Student: The target is a DUF1566 domain-containing protein.

Target sequence: YQMGGRLAGNIDWRVSYIVTPRFTDNTDGTVTDNLTGLIWLKNANCIADNTGFDNSGTPNDGMVTWQQALDFVRGLNAALYDCKDGSNGGSAQTDWRMPNYNELLSVFDPSENDPALPTDHPFSNVQAERYWSSSTGVGVNEKDAFVVDPGSGNGTGNPKSMFLYLWPVRGGKSLP

Starting minibinder sequence: MSIHERYRLLMKYLREVEEELPERPDLVRSVAKLFKNILVEDGGYTPEEVEEIIKKEFPEYYEILRKAFKELYQ

The two are predicted to dock like this:
């Protein structure tokens, strides 16, 4: 476990840690990123099949406000949701969270594109639009949260009132 | 998971968030959709039975929850 001014794990992408396999499908609806030790939902749009979170104007597309994404995570930890894809993902664990910006950046490989993931990744439903992180702006940007675009693996800030995707994560070491 | 266990977990969750409901209409709407999904669609309850459950279990928040729940059928 490494600490610094960068993402959790403090992985230097220029060195390109070679971990084979990069991902382990745990066969319970979760995937371990063997590089970081983070555990992701296998279904990268699990919220889409939970009708209480379809406020974007396109029903059941999974696009939600930042606060709604947090509400879904809370409901997931309360075992009220599952991904409704037969995986039972999310219903067996109570420690899910919205990834912080560095965690979300870490799952993508900026040397790949469309999505910025290894070709043989085990995830399902990775969306072509930006994903929310729990990392918020400060000062004049406090209404924004950082997001990552899976097409490029690059991030920016977006107003929390927009409708974007959520990819819950668990595990990893907490910062001191 | 049985409908009985899902019902229990829904009630437990709502107890944990109930004080937020007056300030959070989006949360109220998502809870109303949980009632519809879990109790009506999966559990076979009628909407009227769900409204009675809300009244019995959450009398302090009945009006805001009932309003959001009824709006799902308009």
């Amino acid at each position: 476990y490494q600490m610094g001014g960068r993402l959790a794990g403090n992985i230097d992408w220029r060195v390109s840690y070679i971990v084979t396999p990069r991902f382990t499908d745990n066969t319970d609806g979760t995937v371990t990123d063997n590089l970081t030790g983070l555990i992701w939902l296998k279904n990268a749009n699990c919220i889409a099949d939970n009708t209480g979170f379809d406020n974007s104007g396109t029903p059941n597309d999974g696009m939600v406000t930042w606060q709604q994404a947090l509400d879904f995570v809370r409901g997931l930890n309360a075992a009220l949701y599952d991904c409704k894809d037969g995986s039972n993902g999310g219903s067996a664990q109570t420690d899910w969270r919205m990834p912080n910006y560095n965690e979300l950046l870490s799952v993508f490989d900026p040397s790949e594109n469309d999505p910025a993931l290894p070709t043989d990744h085990p995830f399902s439903n990775v969306q072509a639009e930006r994903y929310w992180s729990s990392s918020t702006g400060v000062g004049v940007n406090e209404k924004d949260a950082f997001v990552v675009d899976p097409g490029s693996g690059n991030g920016t800030g977006n107003p929390k009132s927009m409708f974007l995707y959520l990819w819950p994560v668990r595990g990893g070491k907490s910062l001191p | 998971m049985s409908i009985h266990e899902r019902y229990r977990l829904l009630m437990k969750y709502l107890r944990e968030v109930e004080e937020e409901l007056p300030e959070r209409p989006d949360l109220v709407r998502s809870v109303a959709k949980l009632f519809k999904n879990i109790l009506v669609e999966d559990g076979g309850y009628t909407p009227e039975e769900v409204e009675e459950i809300i009244k019995k279990e959450f009398p302090e928040y009945y009006e805001i929850l009932r309003k959001a729940f009824k709006e799902l059928y308009q």

Tutor: The structures and binding effects here may be plausible, but all are computed rather than measured.

Student: What do the binder mutations Arg24Leu, Val28Ile and Glu63Asp do in the first round?

Tutor: Computed binding goes down sharply, with no reliable pose. Arg24, in a binder loop, originally rests against target Gln67 and forms a salt bridge with Asp71, which leucine cannot make. That may explain the drop, though the other mutations, away from the interface, could contribute.

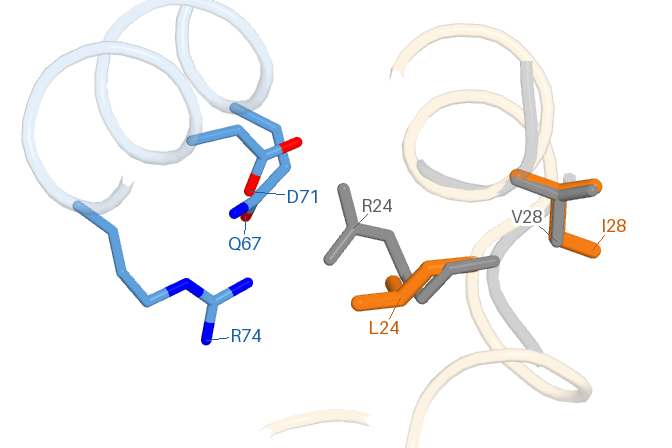
Arg24Leu and Val28Ile overlaid on the earlier pose near target Gln67, Asp71 and Arg74, with old side chains gray, new ones orange and target residues blue. In every panel, a dashed line is a polar contact in that particular model; the description keeps to bonds found in a majority of the models.

Student: What about Tyr13Met, Val17Thr and Ser30Asn?

Tutor: They are predicted to diminish binding greatly, leaving the binder's placement uncertain. On binder helix 1, Tyr13 lies against target Arg74, Gly75, Ala78 and Leu80, and binder Val17 also meets Arg74. Ser30, on helix 2, touches target Phe53. Losing the broad aromatic ring is a plausible cause, but it is not isolated.

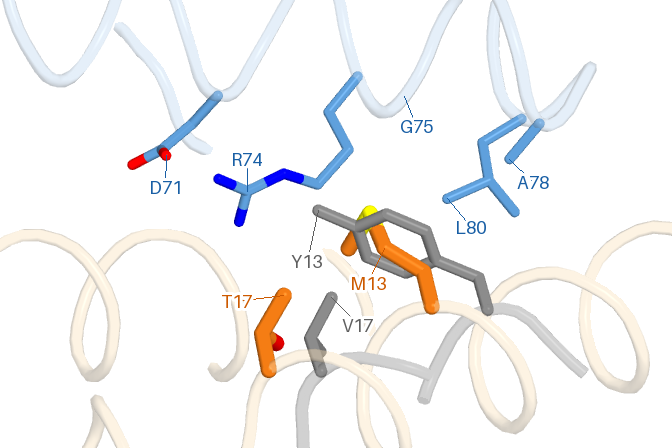
Tyr13Met and Val17Thr beside target Asp71, Arg74, Gly75, Ala78 and Leu80.

Student: And Leu10Pro alone?

Tutor: Computed binding goes far down, and no dependable pose emerges. Binder Leu10 only grazes target Leu80, so the likelier problem is proline, which lacks a backbone amide hydrogen, distorting helix 1 here.

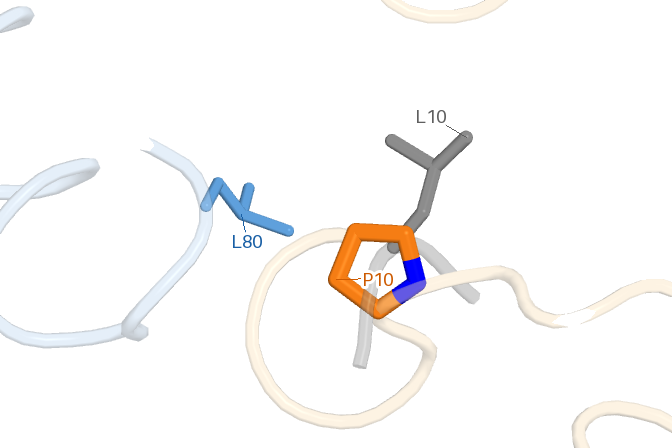
Leu10Pro overlaid on the earlier pose near target Leu80.

Student: How does Asn37Glu fare?

Tutor: It is predicted to boost binding. Asn37, on binder helix 2, hardly reaches target Thr51, whereas the longer, negatively charged glutamate forms a salt bridge with Lys84 in a target loop. That pairing probably explains the gain, and this becomes the best design so far.

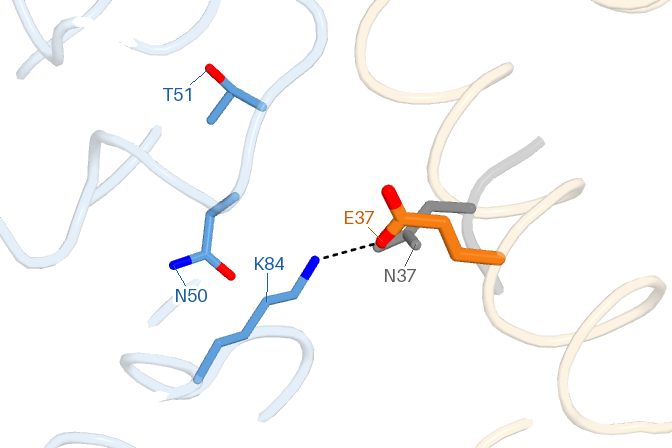
Asn37Glu with target Asn50, Thr51 and Lys84.

Student: With Glu37 carried forward, what does Arg8Glu do?

Tutor: Computed binding goes down steeply. Neither side chain at this helix 1 position steadily touches the target, although binder Tyr13 loses contact with target Gly75. The contacts do not explain so large a drop.

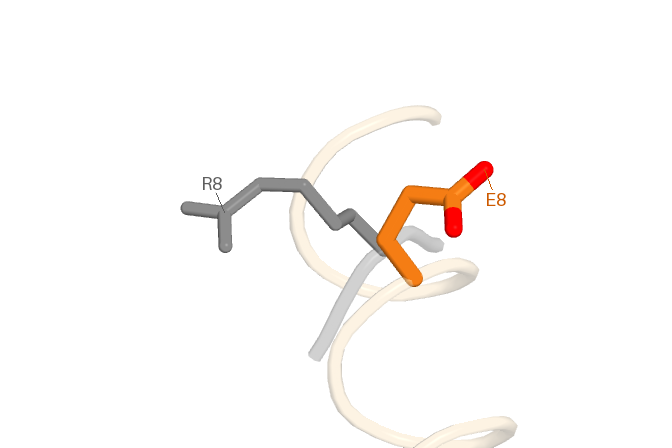
Arg8Glu, with no target residue near enough to draw.

Student: What happens with Tyr13Phe and Arg24Glu?

Tutor: The pair is predicted to diminish binding severely, with no trustworthy pose. Binder position 13 keeps its ring but loses its hydroxyl, while position 24 turns negative where it paired with target Asp71. Repulsion is a reasonable suspect, though the effects cannot be separated.

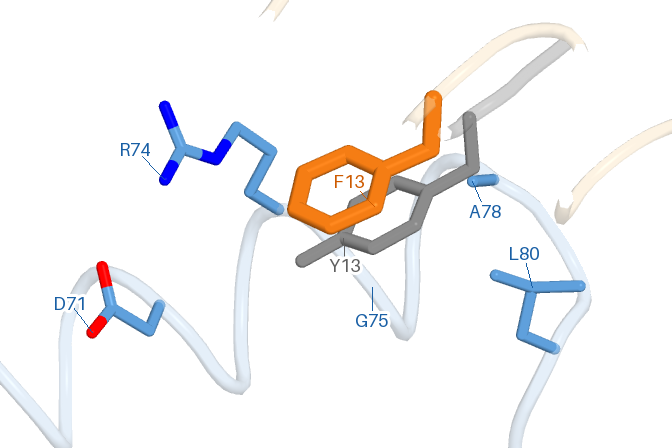
Tyr13Phe overlaid on the earlier pose near target Arg74, Gly75, Ala78 and Leu80.

Student: And Tyr13Phe with Leu34Ala and Ile54Leu?

Tutor: Computed binding again goes far down, and the pose is unresolved. Leu34, on binder helix 2, nestles against target Leu80 and Tyr81, and alanine may be too small to cover them. Binder Ile54, on helix 3, has no lasting target contact. Tyr13Phe's own effect remains unknown.

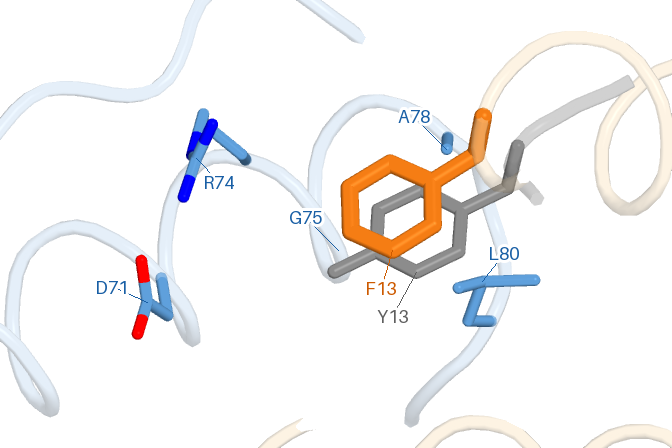
Tyr13Phe beside target Asp71, Arg74, Gly75, Ala78 and Leu80.

Student: What comes of Arg24Glu, Asp26Ser and Leu27Ile?

Tutor: They are predicted to diminish binding greatly, without a clear pose. In the best design so far, binder Arg24 and Leu27 both meet target Asp71, and binder Asp26 hydrogen-bonds to target Gln68. Serine removes a negative charge near Asp71, but glutamate adds one and presumably breaks the salt bridge.

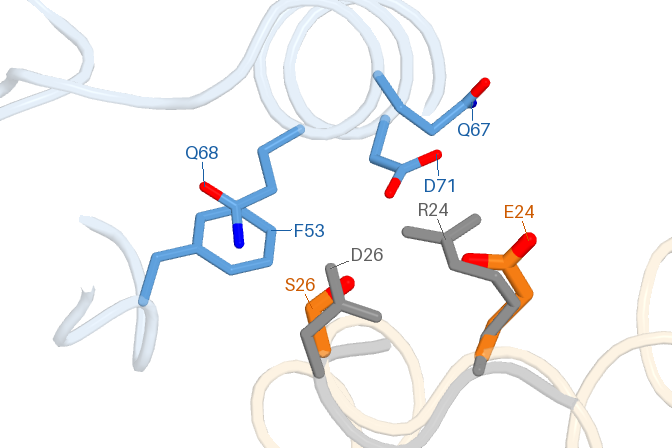
Arg24Glu and Asp26Ser overlaid on the earlier pose near target Phe53, Gln67, Gln68 and Asp71.

Student: How about Leu9Val, Leu27His and Lys33Thr?

Tutor: Computed binding goes down heavily, and the binder cannot be placed reliably. Its Leu9 skims target Ala78, Ala79 and Leu80, its Leu27 meets target Asp71, and its Lys33 rests on target Gly52. Valine and threonine branch near the backbone and may weaken the helices, but no single cause is established.

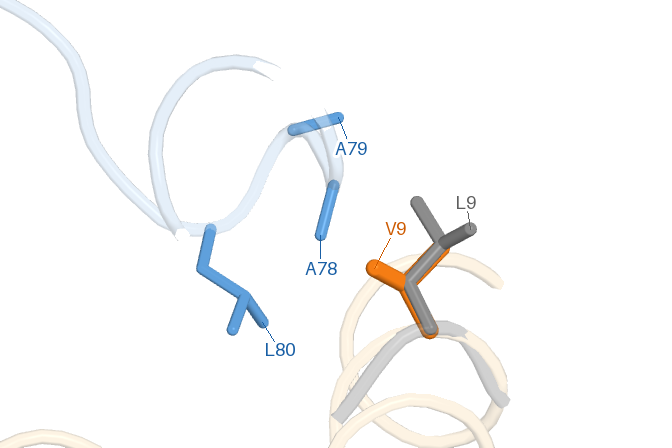
Leu9Val beside target Ala78, Ala79 and Leu80.

Student: What does the round with Arg29Val and Leu34Tyr show?

Tutor: These are predicted to diminish binding sharply, with no settled pose. Binder Arg29 only brushes target Gly52. Tyrosine may be too bulky or polar for binder Leu34's place against target Leu80 and Tyr81, although valine could also unsettle helix 2.

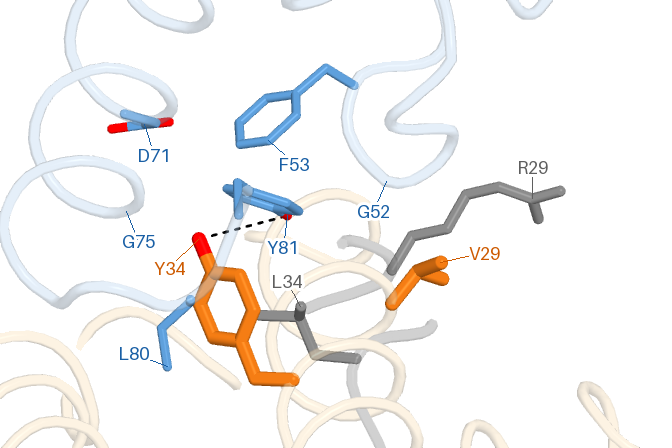
Leu34Tyr and Arg29Val near target Gly52, Phe53, Leu80 and Tyr81.

Student: And Leu9Pro with Lys33Asn?

Tutor: Computed binding goes up, so both join Glu37 in the best design so far. On helix 2, Asn33 keeps the contact with target Gly52 and adds a hydrogen bond to Thr51, a natural partner for an amide. Binder Pro9 remains at the interface's edge, so helix 1 apparently tolerates proline there. Elsewhere, binder Arg6 gains a hydrogen bond to target Leu80's backbone, while binder Val17 leaves target Arg74. Either mutation could contribute.

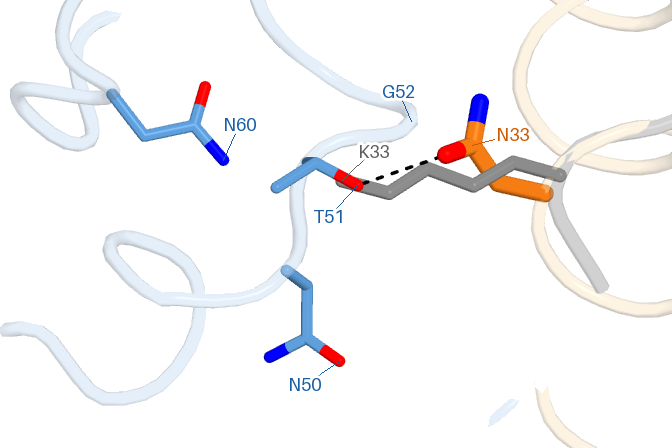
Lys33Asn with target Asn50, Thr51, Gly52 and Asn60.

Student: What does His4Asp do to that design?

Tutor: It is predicted to diminish binding greatly. His4, on binder helix 1, has no steady partner on the target, while the aspartate just reaches target Arg14 in a different pose. That faint contact does not explain the loss.

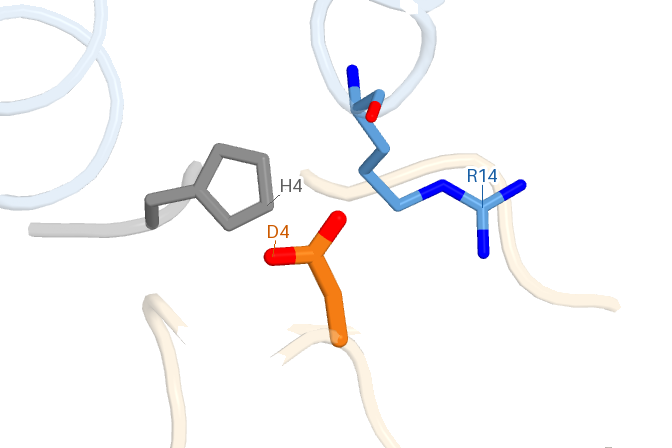
His4Asp near target Arg14, with the earlier binder overlaid on the new pose.

Student: What about the reversal Asn33Lys alone?

Tutor: Computed binding goes down sharply. Lysine still touches target Gly52 but loses the hydrogen bond to Thr51. The pose shifts, and binder Arg6, Tyr13 and Glu37 lose their respective links to target Leu80, Ala78 and Lys84. In this setting, asparagine seems to hold the wider interface in position.

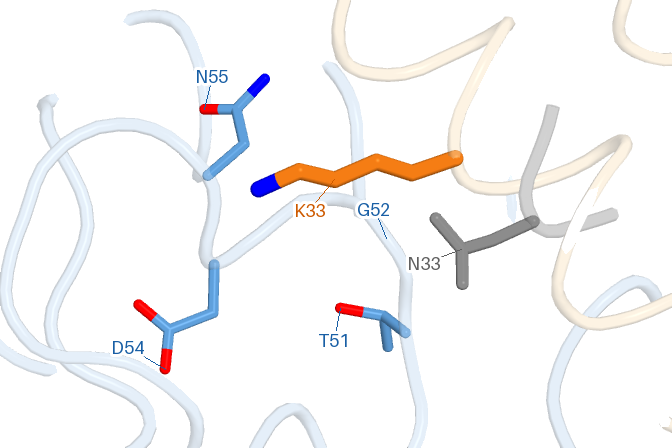
Asn33Lys with target Thr51, Gly52, Asp54 and Asn55.

Student: And Asn33Lys with Asp42Glu and Glu60Lys?

Tutor: Together they are predicted to diminish binding severely. Binder Lys33 hydrogen-bonds to target Asn55 instead of Thr51, while positions 42 and 60 stay off the interface. In a shifted pose, binder Ser30 and Glu37 gain hydrogen bonds to the same target loop. These apparently cannot offset binder Arg6, Tyr13 and Leu34 losing their respective contacts with target Leu80, Ala78 and Tyr81.

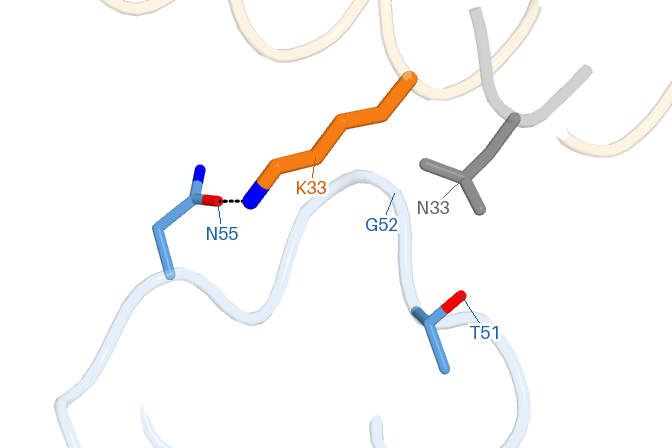
Asn33Lys with target Thr51, Gly52 and Asn55.

Student: How do Arg29Asn and Leu34Phe fare?

Tutor: Computed binding goes far down. Binder Arg29 by now hydrogen-bonds to target Asp54's backbone, whereas asparagine merely brushes target Asn55. Phenylalanine reaches target Gly52 and Phe53 as well as Leu80 and Tyr81, but the pose shifts and binder Tyr13 loses target Ala78. The ring's bulk, the lost hydrogen bond or both may be responsible.

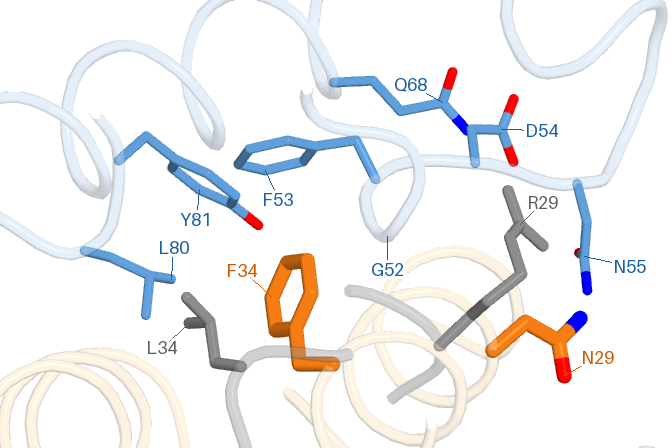
Leu34Phe and Arg29Asn near target Gly52, Phe53, Asp54, Asn55, Leu80 and Tyr81.

Student: What about Leu10Phe, Glu20Arg and Leu34Arg?

Tutor: They are predicted to diminish binding greatly, leaving no credible pose. Binder Leu10 and Leu34 both sit against target Leu80, and binder Glu20 forms a salt bridge with target Arg74. The mutations would turn that attraction into repulsion and push bulk and charge into a hydrophobic patch, any of which could hurt.

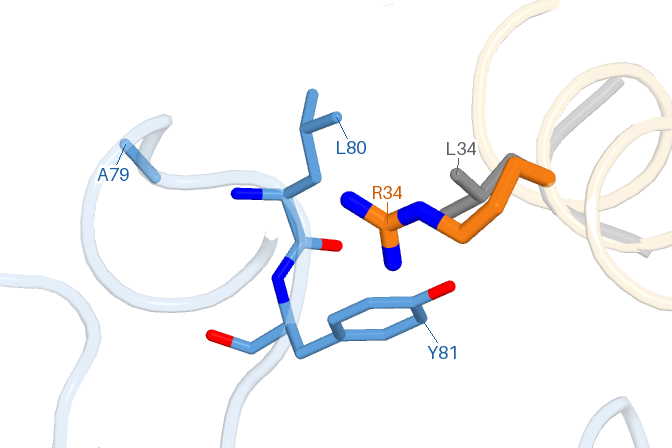
Leu34Arg overlaid on the earlier pose near target Ala79, Leu80 and Tyr81.

Student: And Asn33Lys with only Glu60Lys?

Tutor: Computed binding goes down steeply. Binder position 33 keeps target Gly52 but loses Thr51, and loop position 60 makes no steady contact. Binder Lys12 now meets target Ala78, but binder Arg6, Tyr13 and Ser30 lose their respective links to target Leu80, Ala78 and Phe53. This resembles Asn33Lys alone, suggesting a shared cause.

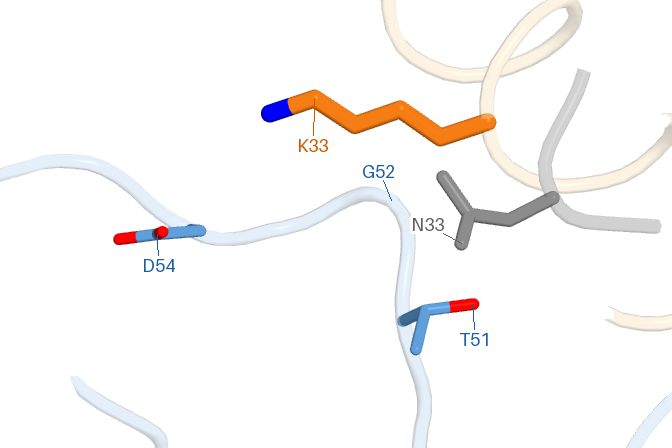
Asn33Lys with target Thr51, Gly52 and Asp54.

Student: What happens with Pro9Asn, Asn33Lys and Glu37Asp?

Tutor: This combination is predicted to boost binding, and all three are kept. Binder Lys33 now lies along target Asn50, Thr51 and Gly52 and hydrogen-bonds to Asp49's backbone. It sits near positive target Lys84, but binder Asp37 keeps the salt bridge there, perhaps easing the repulsion. Binder Asn9, like the proline, only skims the target.

Binder Asp26 gains contact with target Phe53 and a hydrogen bond to Gln68, and binder Ser30 bonds to target Thr51's backbone. Binder Arg6 loses its hydrogen bond, and Arg24 moves away from target Gln67 and Arg74. Lysine's value at position 33 thus seems to depend on its companions. The shorter acid might let helix 2 settle differently, but no mutation earns the credit alone.

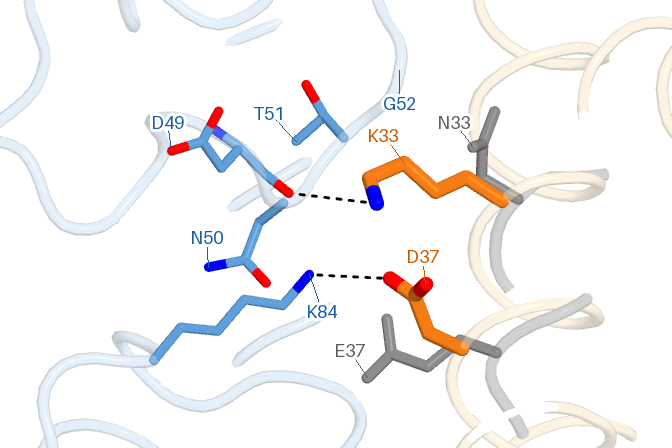
Asn33Lys and Glu37Asp with target Asp49, Asn50, Thr51, Gly52 and Lys84.

Student: Which design is best overall?

Tutor: That one, which differs from the start by Leu9Asn and Asn37Asp. Its computed binding is far higher than the starting design's, and its interface is predicted with confidence.

Final sequence: MSIHERYRNLMKYLREVEEELPERPDLVRSVAKLFKDILVEDGGYTPEEVEEIIKKEFPEYYEILRKAFKELYQ

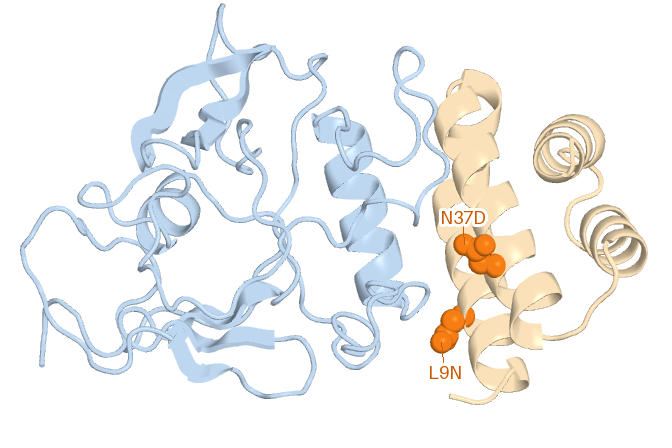
The final complex, with the target pale blue, the binder pale orange and side chains that differ from the start as orange spheres.

Student: So what does this target want from a binder?

Tutor: The predictions favor a hydrophobic center, with binder Leu10, Tyr13, Leu34 and Ile38 around target Leu80, and Leu34 also against target Tyr81. Around it they favor complementary charges: binder Glu20 for target Arg74, binder Arg24 for target Asp71, and an acid at binder position 37 for target Lys84. Of these pairings, only the last is supported by a single mutation.

Along helix 2, they favor hydrogen-bonding side chains: Asp26 for target Gln68, and Ser30 and position 33 for the target loop around Thr51. Binder position 33 prefers asparagine alongside Pro9 and Glu37, while lysine works alongside Asn9 and Asp37.

The predictions argue against proline at binder position 10 and against Asp4 or Glu8, despite little direct contact there. Less certainly, since these mutations come in groups, they favor leaving Tyr13 intact, preserving the charges at 20 and 24, and avoiding tiny, aromatic or positively charged replacements for Leu34.